The target is an anti-sigma factor antagonist from Thermomonosporaceae, and the binder is a nanobody, with residues numbered sequentially along each chain.

Target sequence: MPHGAGEPADTTPPDPLRIRSGTRGPCLVVAAEGELTILTADLLREHVLADMRALTGPPLVVLDVGEVSFCDSSGLNALIVLWKAAHRADGELVLARPERRFRTIIERSGLDRHLIAHPSADEAVEALTRR

Starting binder sequence: QVQLVESGGGLAKPGGSLRLSCVATGTISNFLSMGWYRQAPGKDRELVAEILILGGTNYADSVKGRFTISRDDAKNAVYLQMSDLKSEDTAVYYCNIERPGRRRRRPSLDSYWGQGTRVTVSS

Co-folded model of the target and the binder:
Amino acid sequence: MPHGAGEPADTTPPDPLRIRSGTRGPCLVVAAEGELTILTADLLREHVLADMRALTGPPLVVLDVGEVSFCDSSGLNALIVLWKAAHRADGELVLARPERRFRTIIERSGLDRHLIAHPSADEAVEALTRR
Amino acid sequence: QVQLVESGGGLAKPGGSLRLSCVATGTISNFLSMGWYRQAPGKDRELVAEILILGGTNYADSVKGRFTISRDDAKNAVYLQMSDLKSEDTAVYYCNIERPGRRRRRPSLDSYWGQGTRVTVSS
Repeated sequence: MPHGAGEPADTTPPDPLRIRSGTRGPCLVVAAEGELTILTADLLREHVLADMRALTGPPLVVLDVGEVSFCDSSGLNALIVLWKAAHRADGELVLARPERRFRTIIERSGLDRHLIAHPSADEAVEALTRR
Repeated sequence: QVQLVESGGGLAKPGGSLRLSCVATGTISNFLSMGWYRQAPGKDRELVAEILILGGTNYADSVKGRFTISRDDAKNAVYLQMSDLKSEDTAVYYCNIERPGRRRRRPSLDSYWGQGTRVTVSS
């Protein structure tokens, strides 16, 4: 039932995180744009897990975070879950293009030796395919 | 080496409660996650609840609001408080701890599992 300008909060879906997936060679490349917070981390986690499940063989995942403007501990926890899922399946997950503030949070959390970051998606794909 | 010992399983009626405990040998440091998985007969092992290194928790949708995961670092223990039990919760419950591997050229995952504790919920 339509109401006039009725309930804009109910009908105005802000999209604080956009996610796009594709393949580049053997790699799943997922680009995220927006903020990784308690409000959005589940969306990213569920999206990437579904993409990995659809692959045949060990998942090689590049998560391009170059357009991620903010990431808090909820976002990092989602990345940890994704990283673990890829490695459980004998694959690998790396980041591409984290901005300086994002890289600093990863380093301060002690995760930089596990969540490997590359300066570009192309370099990330090359690193995973060279294995 | 980390060894995990579960306890607290058993028989419960629908609507009842159980508390599962998992005690680990040594200090649990540098973990990525601690949690509980379960496996019902004929089904794949599924996540029930986990605590992540940065303090967040994840629960399976089927247990949200009924189960609570917690930890006690002084006792090297992880707990699962199960309330409002249903027959669908019948399964073997496994404690799991995962942390980064130490002896690989590439990042790797070390995964540790207990032997499991059986939970049966029936009338």

Structures and outcomes alike are computed: each verdict below reflects how a prediction model sees the interface, not something measured in a lab.

## Step 1: E50Q

Would you expect E50Q, an edit in CDR2, to help this binder engage the target? No, it is predicted to hinder engagement, so the baseline, meaning the best design so far, remains the starting binder.

In the baseline, the binder's E50 forms a salt bridge with K84, a lysine on one of the target's helices. Q50 still reaches K84, but only through a hydrogen bond. Nearby, the binder's L54 picks up a contact with the target's N77, which doesn't rescue the result. The likely reason is charge: glutamine is about the same size as glutamate but neutral, so it can't offer lysine the same attraction.

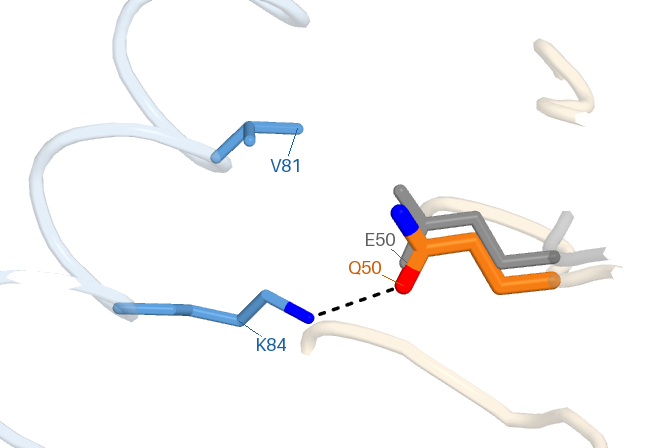
Close-up of E50Q, with the old side chain in gray, the new one in orange, and target residues V81 and K84 in blue. Each close-up shows one of several predicted models, with close polar atoms joined by dashes; the description keeps to bonds found in a majority of the models.

## Step 2: L32V

What's the verdict on L32V, in CDR1? Unfavourable, with weaker predicted binding. The baseline stays as it was.

L32 sits against three residues of the target's helical surface: I80, W83 and K84. After the edit, V32 keeps only K84 and loses both I80 and W83, the more hydrophobic part of that patch. Valine is just as greasy as leucine but smaller, so the probable problem is reach: the shorter side chain leaves hydrophobic surface uncovered.

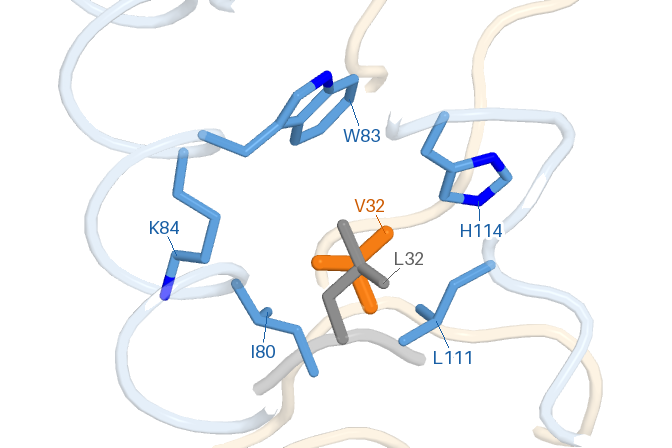
Close-up of L32V, with target residues I80, W83, K84, L111 and H114.

## Step 3: G56N and E98I

Does combining G56N in CDR2 with E98I in CDR3 compromise binding relative to the baseline? Yes, severely, according to the prediction, and neither edit is carried forward.

G56 makes only marginal contact with the target's N77. E98 does much more, forming salt bridges with both K84 and R88. In the variant, the model can't place either new side chain reliably, so there are no new contacts to read. Isoleucine has no charge to offer two basic residues, which may explain much of the loss. Still, the edits came as a pair, and the blame can't be divided between them.

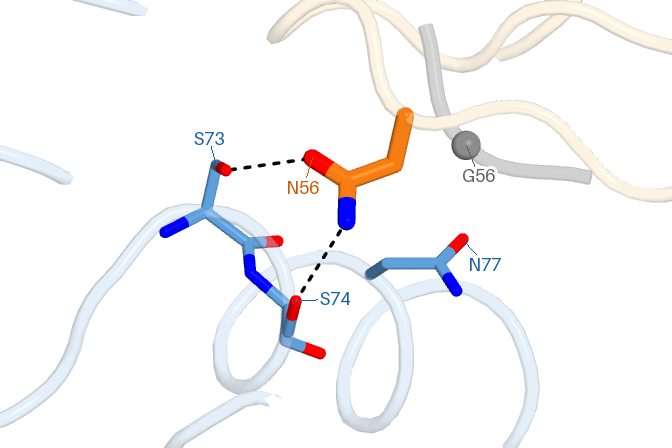
Close-up of G56N, with target residues S73, S74 and N77.

## Step 4: L109I

Does binding rise after L109I, in CDR3? No, it is predicted to fall a long way. The baseline holds.

L109 rests on W83 and K84 of the target. I109 keeps both and even adds H87, so the edited position looks fine by itself. The losses are in its neighbours: the binder's L32 and S33 no longer pack on K84, and L54 no longer packs on I80. Leucine and isoleucine are equally large but branch differently, and that change of shape may unsettle the surrounding packing.

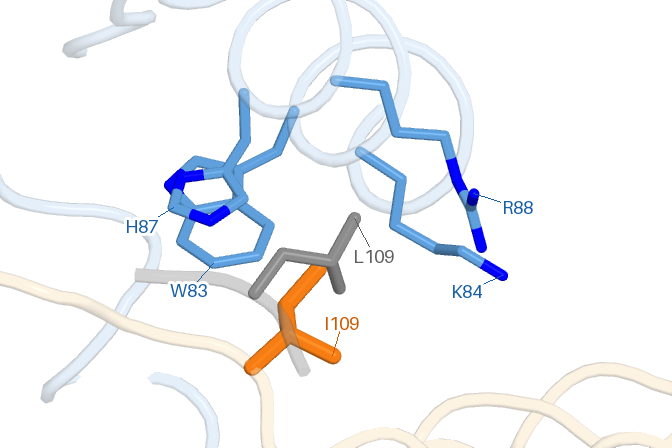
Close-up of L109I, with target residues W83, K84, H87 and R88.

## Step 5: L54I and S108D

Would you keep the variant that pairs L54I in CDR2 with S108D in CDR3, or drop it? Drop it; predicted binding suffers, and the baseline is unchanged.

L54 covers S73, L76, I80 and S109 on the target. I54 swaps S109 for N77 and keeps the rest. At position 108, serine and aspartate alike only graze W83 and H87. Elsewhere, the binder's L52 trades V81 for I80, P107 lets go of W83, and the R106 side chain gains a hydrogen bond to the backbone of G91. With gains and losses this mixed, the contacts don't clearly explain the result, and nothing separates the two edits.

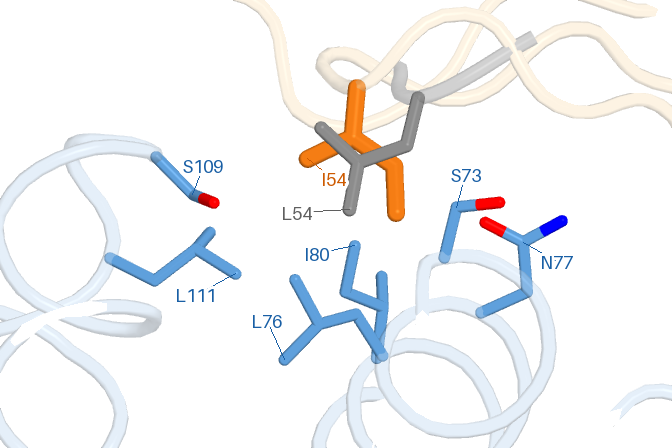
Close-up of L54I, with target residues S73, L76, N77, I80, S109 and L111.

## Step 6: L54F

Does L54F, a different edit at the same CDR2 position, favour or disfavour binding to the target? It favours binding, by the model's estimate, and F54 becomes part of the baseline.

Where L54 covers S73, L76, I80 and S109, F54 covers all four and adds N77 and L111. Its backbone also hydrogen-bonds to N77, as does that of neighbouring G55, and I53 now packs on I80. On the other side of the ledger, P107 loses W83. R106 is also no longer crowded against R131, a residue of like charge. The gain plausibly comes from size: a larger, aromatic side chain covers more of this mostly hydrophobic patch.

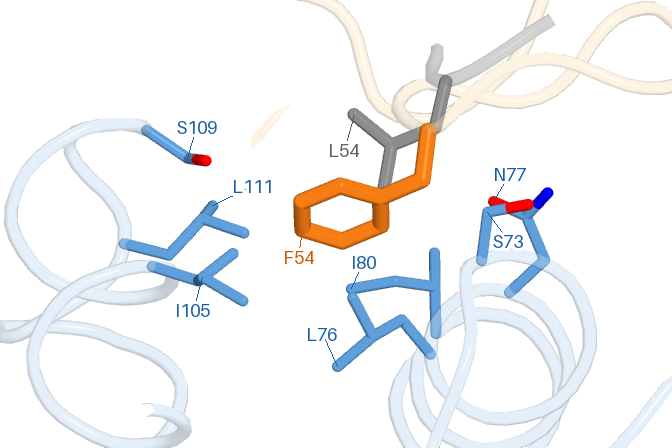
Close-up of L54F, with target residues S73, L76, N77, I80, I105, S109 and L111.

## Step 7: N30D

Would you expect N30D, in CDR1, to help the new baseline engage the target? No, predicted engagement seems about the same, and the baseline keeps N30.

N30 has no steady contact with the target, and neither does D30. The edit adds a negative charge, but the model shows it no partner. That fits a flat result: a charge with nothing to pair with has little to contribute.

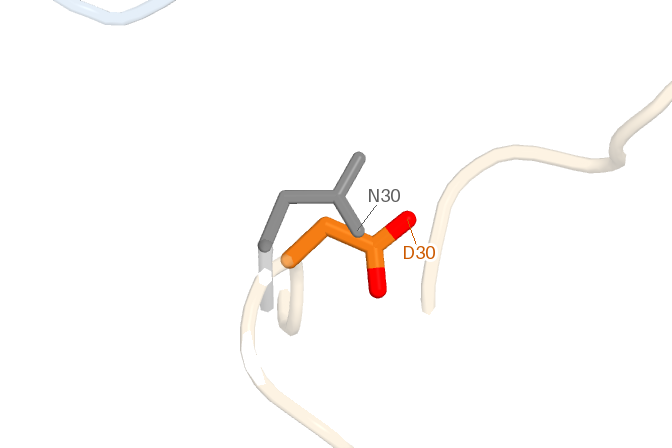
Close-up of N30D, where no target residue is close enough to be drawn.

## Step 8: L32N and G101L

What's the verdict on L32N in CDR1 together with G101L in CDR3? Unfavourable, with far weaker predicted binding. Both edits are set aside.

In the current baseline, L32 packs on I80, W83, K84 and L111, while G101 has only slight contact with H114. Neither N32 nor L101 settles into a dependable position in the variant. Asparagine is polar and poorly suited to a hydrophobic patch, which may account for part of the drop. G101L could matter too, and this pair can't tell us how much.

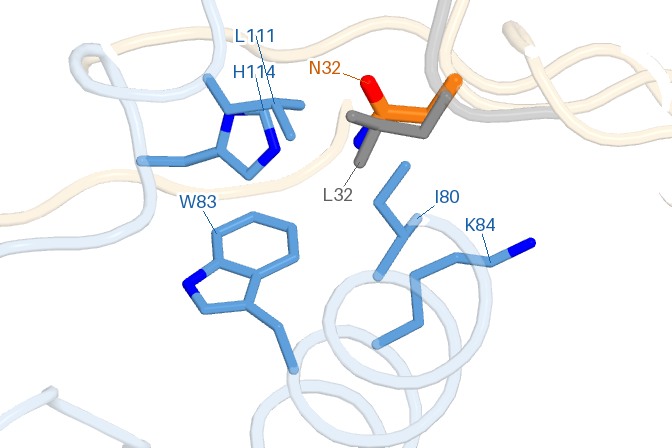
Close-up of L32N, with target residues I80, W83, K84, L111 and H114.

## Step 9: I53R

Does I53R, in CDR2, compromise binding relative to the baseline? No, it roughly matches it in the prediction, and the baseline stays put.

I53 packs on the target's I80. R53 replaces that with light touches on N77, I80, S109, G110 and L111. Further off, the binder's R106 gains a salt bridge with E92 but comes close to the like-charged R131. One reading is that these changes offset one another, with lost hydrophobic packing balanced by new contacts elsewhere.

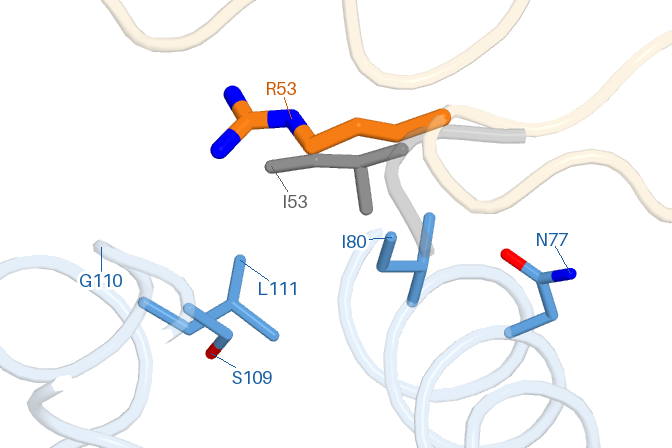
Close-up of I53R, with target residues N77, I80, S109, G110 and L111.

## Step 10: N58F

Does binding rise after N58F, at the edge of the contact area in CDR2? No, it is predicted to fall sharply. N58 remains in the baseline.

N58 has a faint contact with V81. F58 gives that up for an equally faint one with R45, so the bulky aromatic ring finds no real hydrophobic partner. R106 also ends up near the like-charged R131. These are small shifts for such a large drop, and the contacts don't fully explain it.

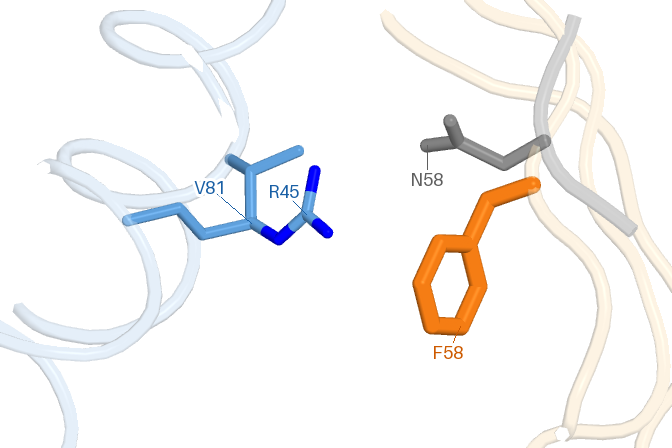
Close-up of N58F, with target residues R45 and V81.

## Step 11: L52Q and E98G

Would you keep the variant carrying L52Q in CDR2 and E98G in CDR3, or drop it? Drop it; predicted binding suffers badly, and the baseline stands.

L52 packs on N77 and V81, while E98 forms salt bridges with K84 and R88. The model gives no trustworthy placement for Q52 or G98. Together, the edits put a polar side chain where a hydrophobic one sat and remove an acid facing two basic residues. Either change could plausibly hurt, but their effects can't be separated here.

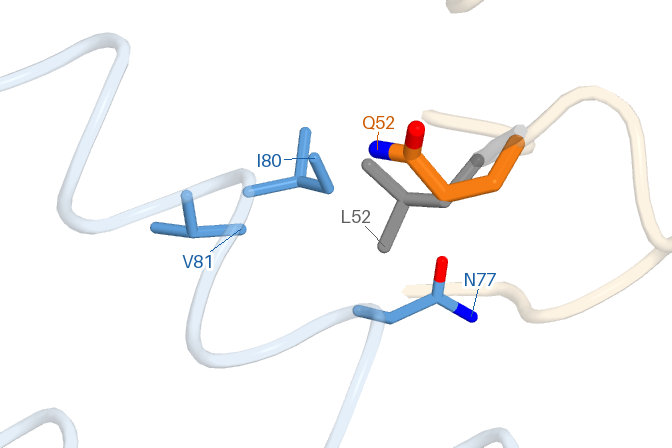
Close-up of L52Q, with the variant laid onto the earlier design's pose and target residues N77, I80 and V81.

## Step 12: G55Y

Does G55Y, in CDR2, favour or disfavour binding to the target? It strongly disfavours binding in the prediction, so G55 stays in the baseline.

G55 has no side chain to offer, but its backbone hydrogen-bonds to N77. Y55 loses that bond and only skims the same residue. P107 regains its packing on W83, without making up the difference. Size is the likely culprit: a large tyrosine side chain may not fit where glycine lets the backbone come close.

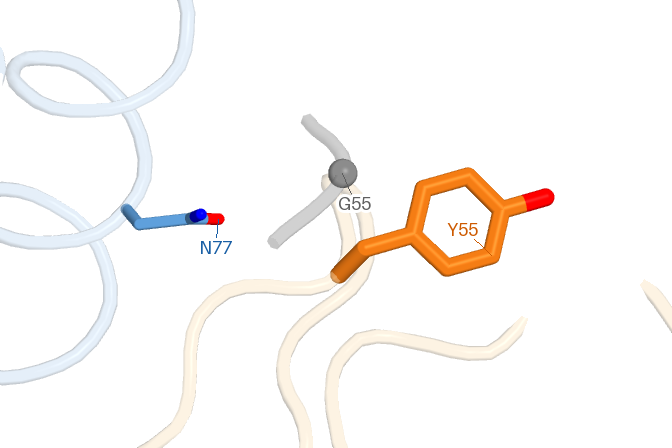
Close-up of G55Y, with target residue N77.

## Step 13: E50D and L52F

Would you expect E50D and L52F, both in CDR2, to help this binder engage the target? No, the pair is predicted to hinder engagement greatly, and the baseline is kept.

At the edited positions, little seems to change. D50 still forms a salt bridge with K84, and F52 still packs on N77 and V81, as L52 did. The visible damage is next door, where F54 loses both its packing on N77 and its backbone hydrogen bond to that residue. A bulkier F52 may crowd F54, though the shorter acid at position 50 could also contribute.

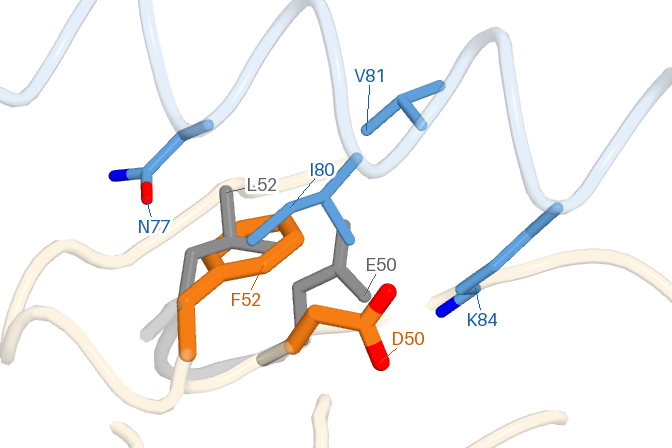
Close-up of L52F and E50D, with target residues N77, I80, V81 and K84.

## Step 14: L109N

What's the verdict on L109N, in CDR3? Unfavourable, with much weaker predicted binding. L109 stays in the baseline.

L109 packs on W83, K84 and H87 in the current baseline. N109 has no placement the model can stand behind. The likely reason is polarity: asparagine is a poor substitute for leucine against the broad hydrophobic face of a tryptophan.

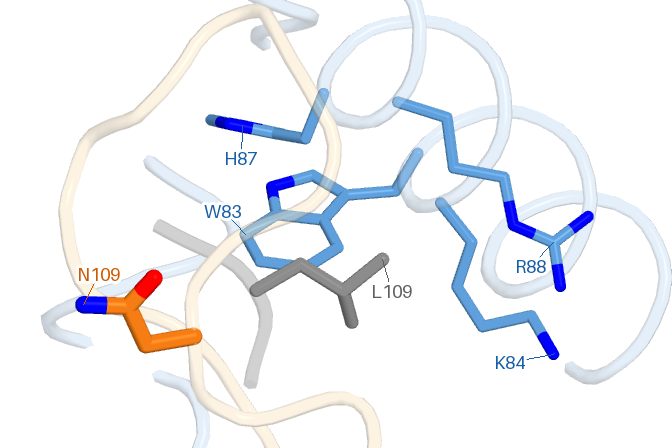
Close-up of L109N, with the variant laid onto the earlier design's pose and target residues W83, K84, H87 and R88.

## Step 15: P100A and R106K

Does pairing P100A with R106K, both in CDR3, compromise binding relative to the baseline? No, it's a predicted improvement, and both edits join the baseline.

A100 still packs on H114, just as P100 did. R106 had no steady contact, whereas K106 packs on R131 despite their like charges. Around them, the backbone of G101 gains a hydrogen bond to H114, and the R102 side chain gains one to the backbone of R113, although R102 also sits near that residue's like charge. Y37 loses its hydrogen bond to R88. The new polar contacts may outweigh that loss, but the credit can't be split between the two edits.

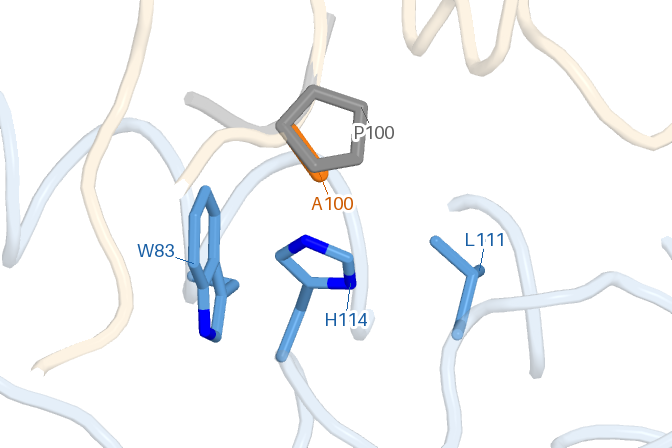
Close-up of P100A, with target residues W83, L111 and H114.

## Step 16: N30D

Does binding rise after N30D, now tried in CDR1 of the updated baseline? No, this time it is predicted to fall, and N30 stays.

N30 still has no steady contact, but D30 now forms a salt bridge with R113. That would normally sound attractive. However, L32 loses L111, F54 loses S73, and the G101 backbone loses its hydrogen bond to H114. The new charge pairing apparently doesn't repay those losses.

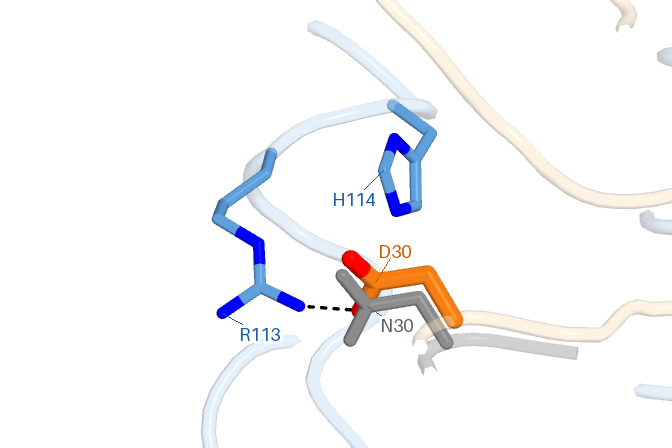
Close-up of N30D, with target residues R113 and H114.

## The final design

The best design is therefore the baseline from step 15, which carries L54F, P100A and R106K. It is predicted to bind far better than the starting binder.

Final binder sequence: QVQLVESGGGLAKPGGSLRLSCVATGTISNFLSMGWYRQAPGKDRELVAEILIFGGTNYADSVKGRFTISRDDAKNAVYLQMSDLKSEDTAVYYCNIERAGRRRRKPSLDSYWGQGTRVTVSS

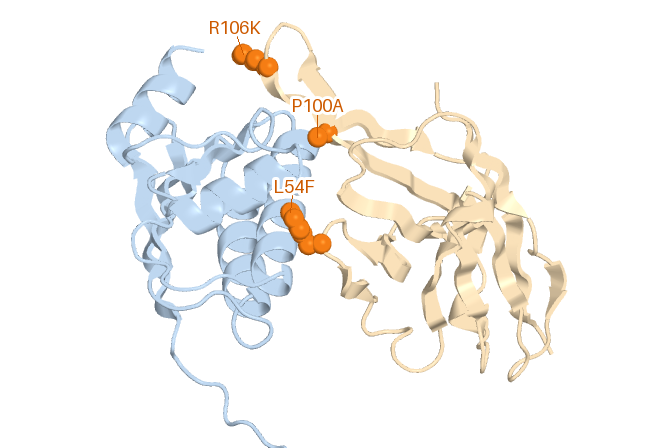
The whole final complex, with the target in pale blue, the binder in pale orange, and the side chains that differ from the start as orange spheres.

## What this target wants from a binder

The predictions favor a hydrophobic core framed by acids. Position 54 wants a large aromatic: phenylalanine covers the patch from S73 to L111 better than leucine. Positions 32 and 109 want leucine, since the smaller valine loses ground at 32, and both isoleucine and asparagine lose heavily at 109. Leucine also looks best at 52, though its replacements were only tried alongside other edits.

Facing K84, position 50 wants glutamate, as losing the charge alone weakens predicted binding. Aspartate is less certain, having been tried only with L52F. Glutamate at 98, facing K84 and R88, also seems worth keeping, although both of its replacements came paired with another edit.

Keep glycine at 55, where the backbone meets N77, and avoid a bulky aromatic there or at 58. Position 53 appears tolerant, at least of arginine. Alanine at 100 and lysine at 106 are favored as a pair, near H114 and R131. Finally, be wary of adding a charge just because a partner is within reach: at position 30, the predicted salt bridge to R113 came with losses elsewhere and a weaker result.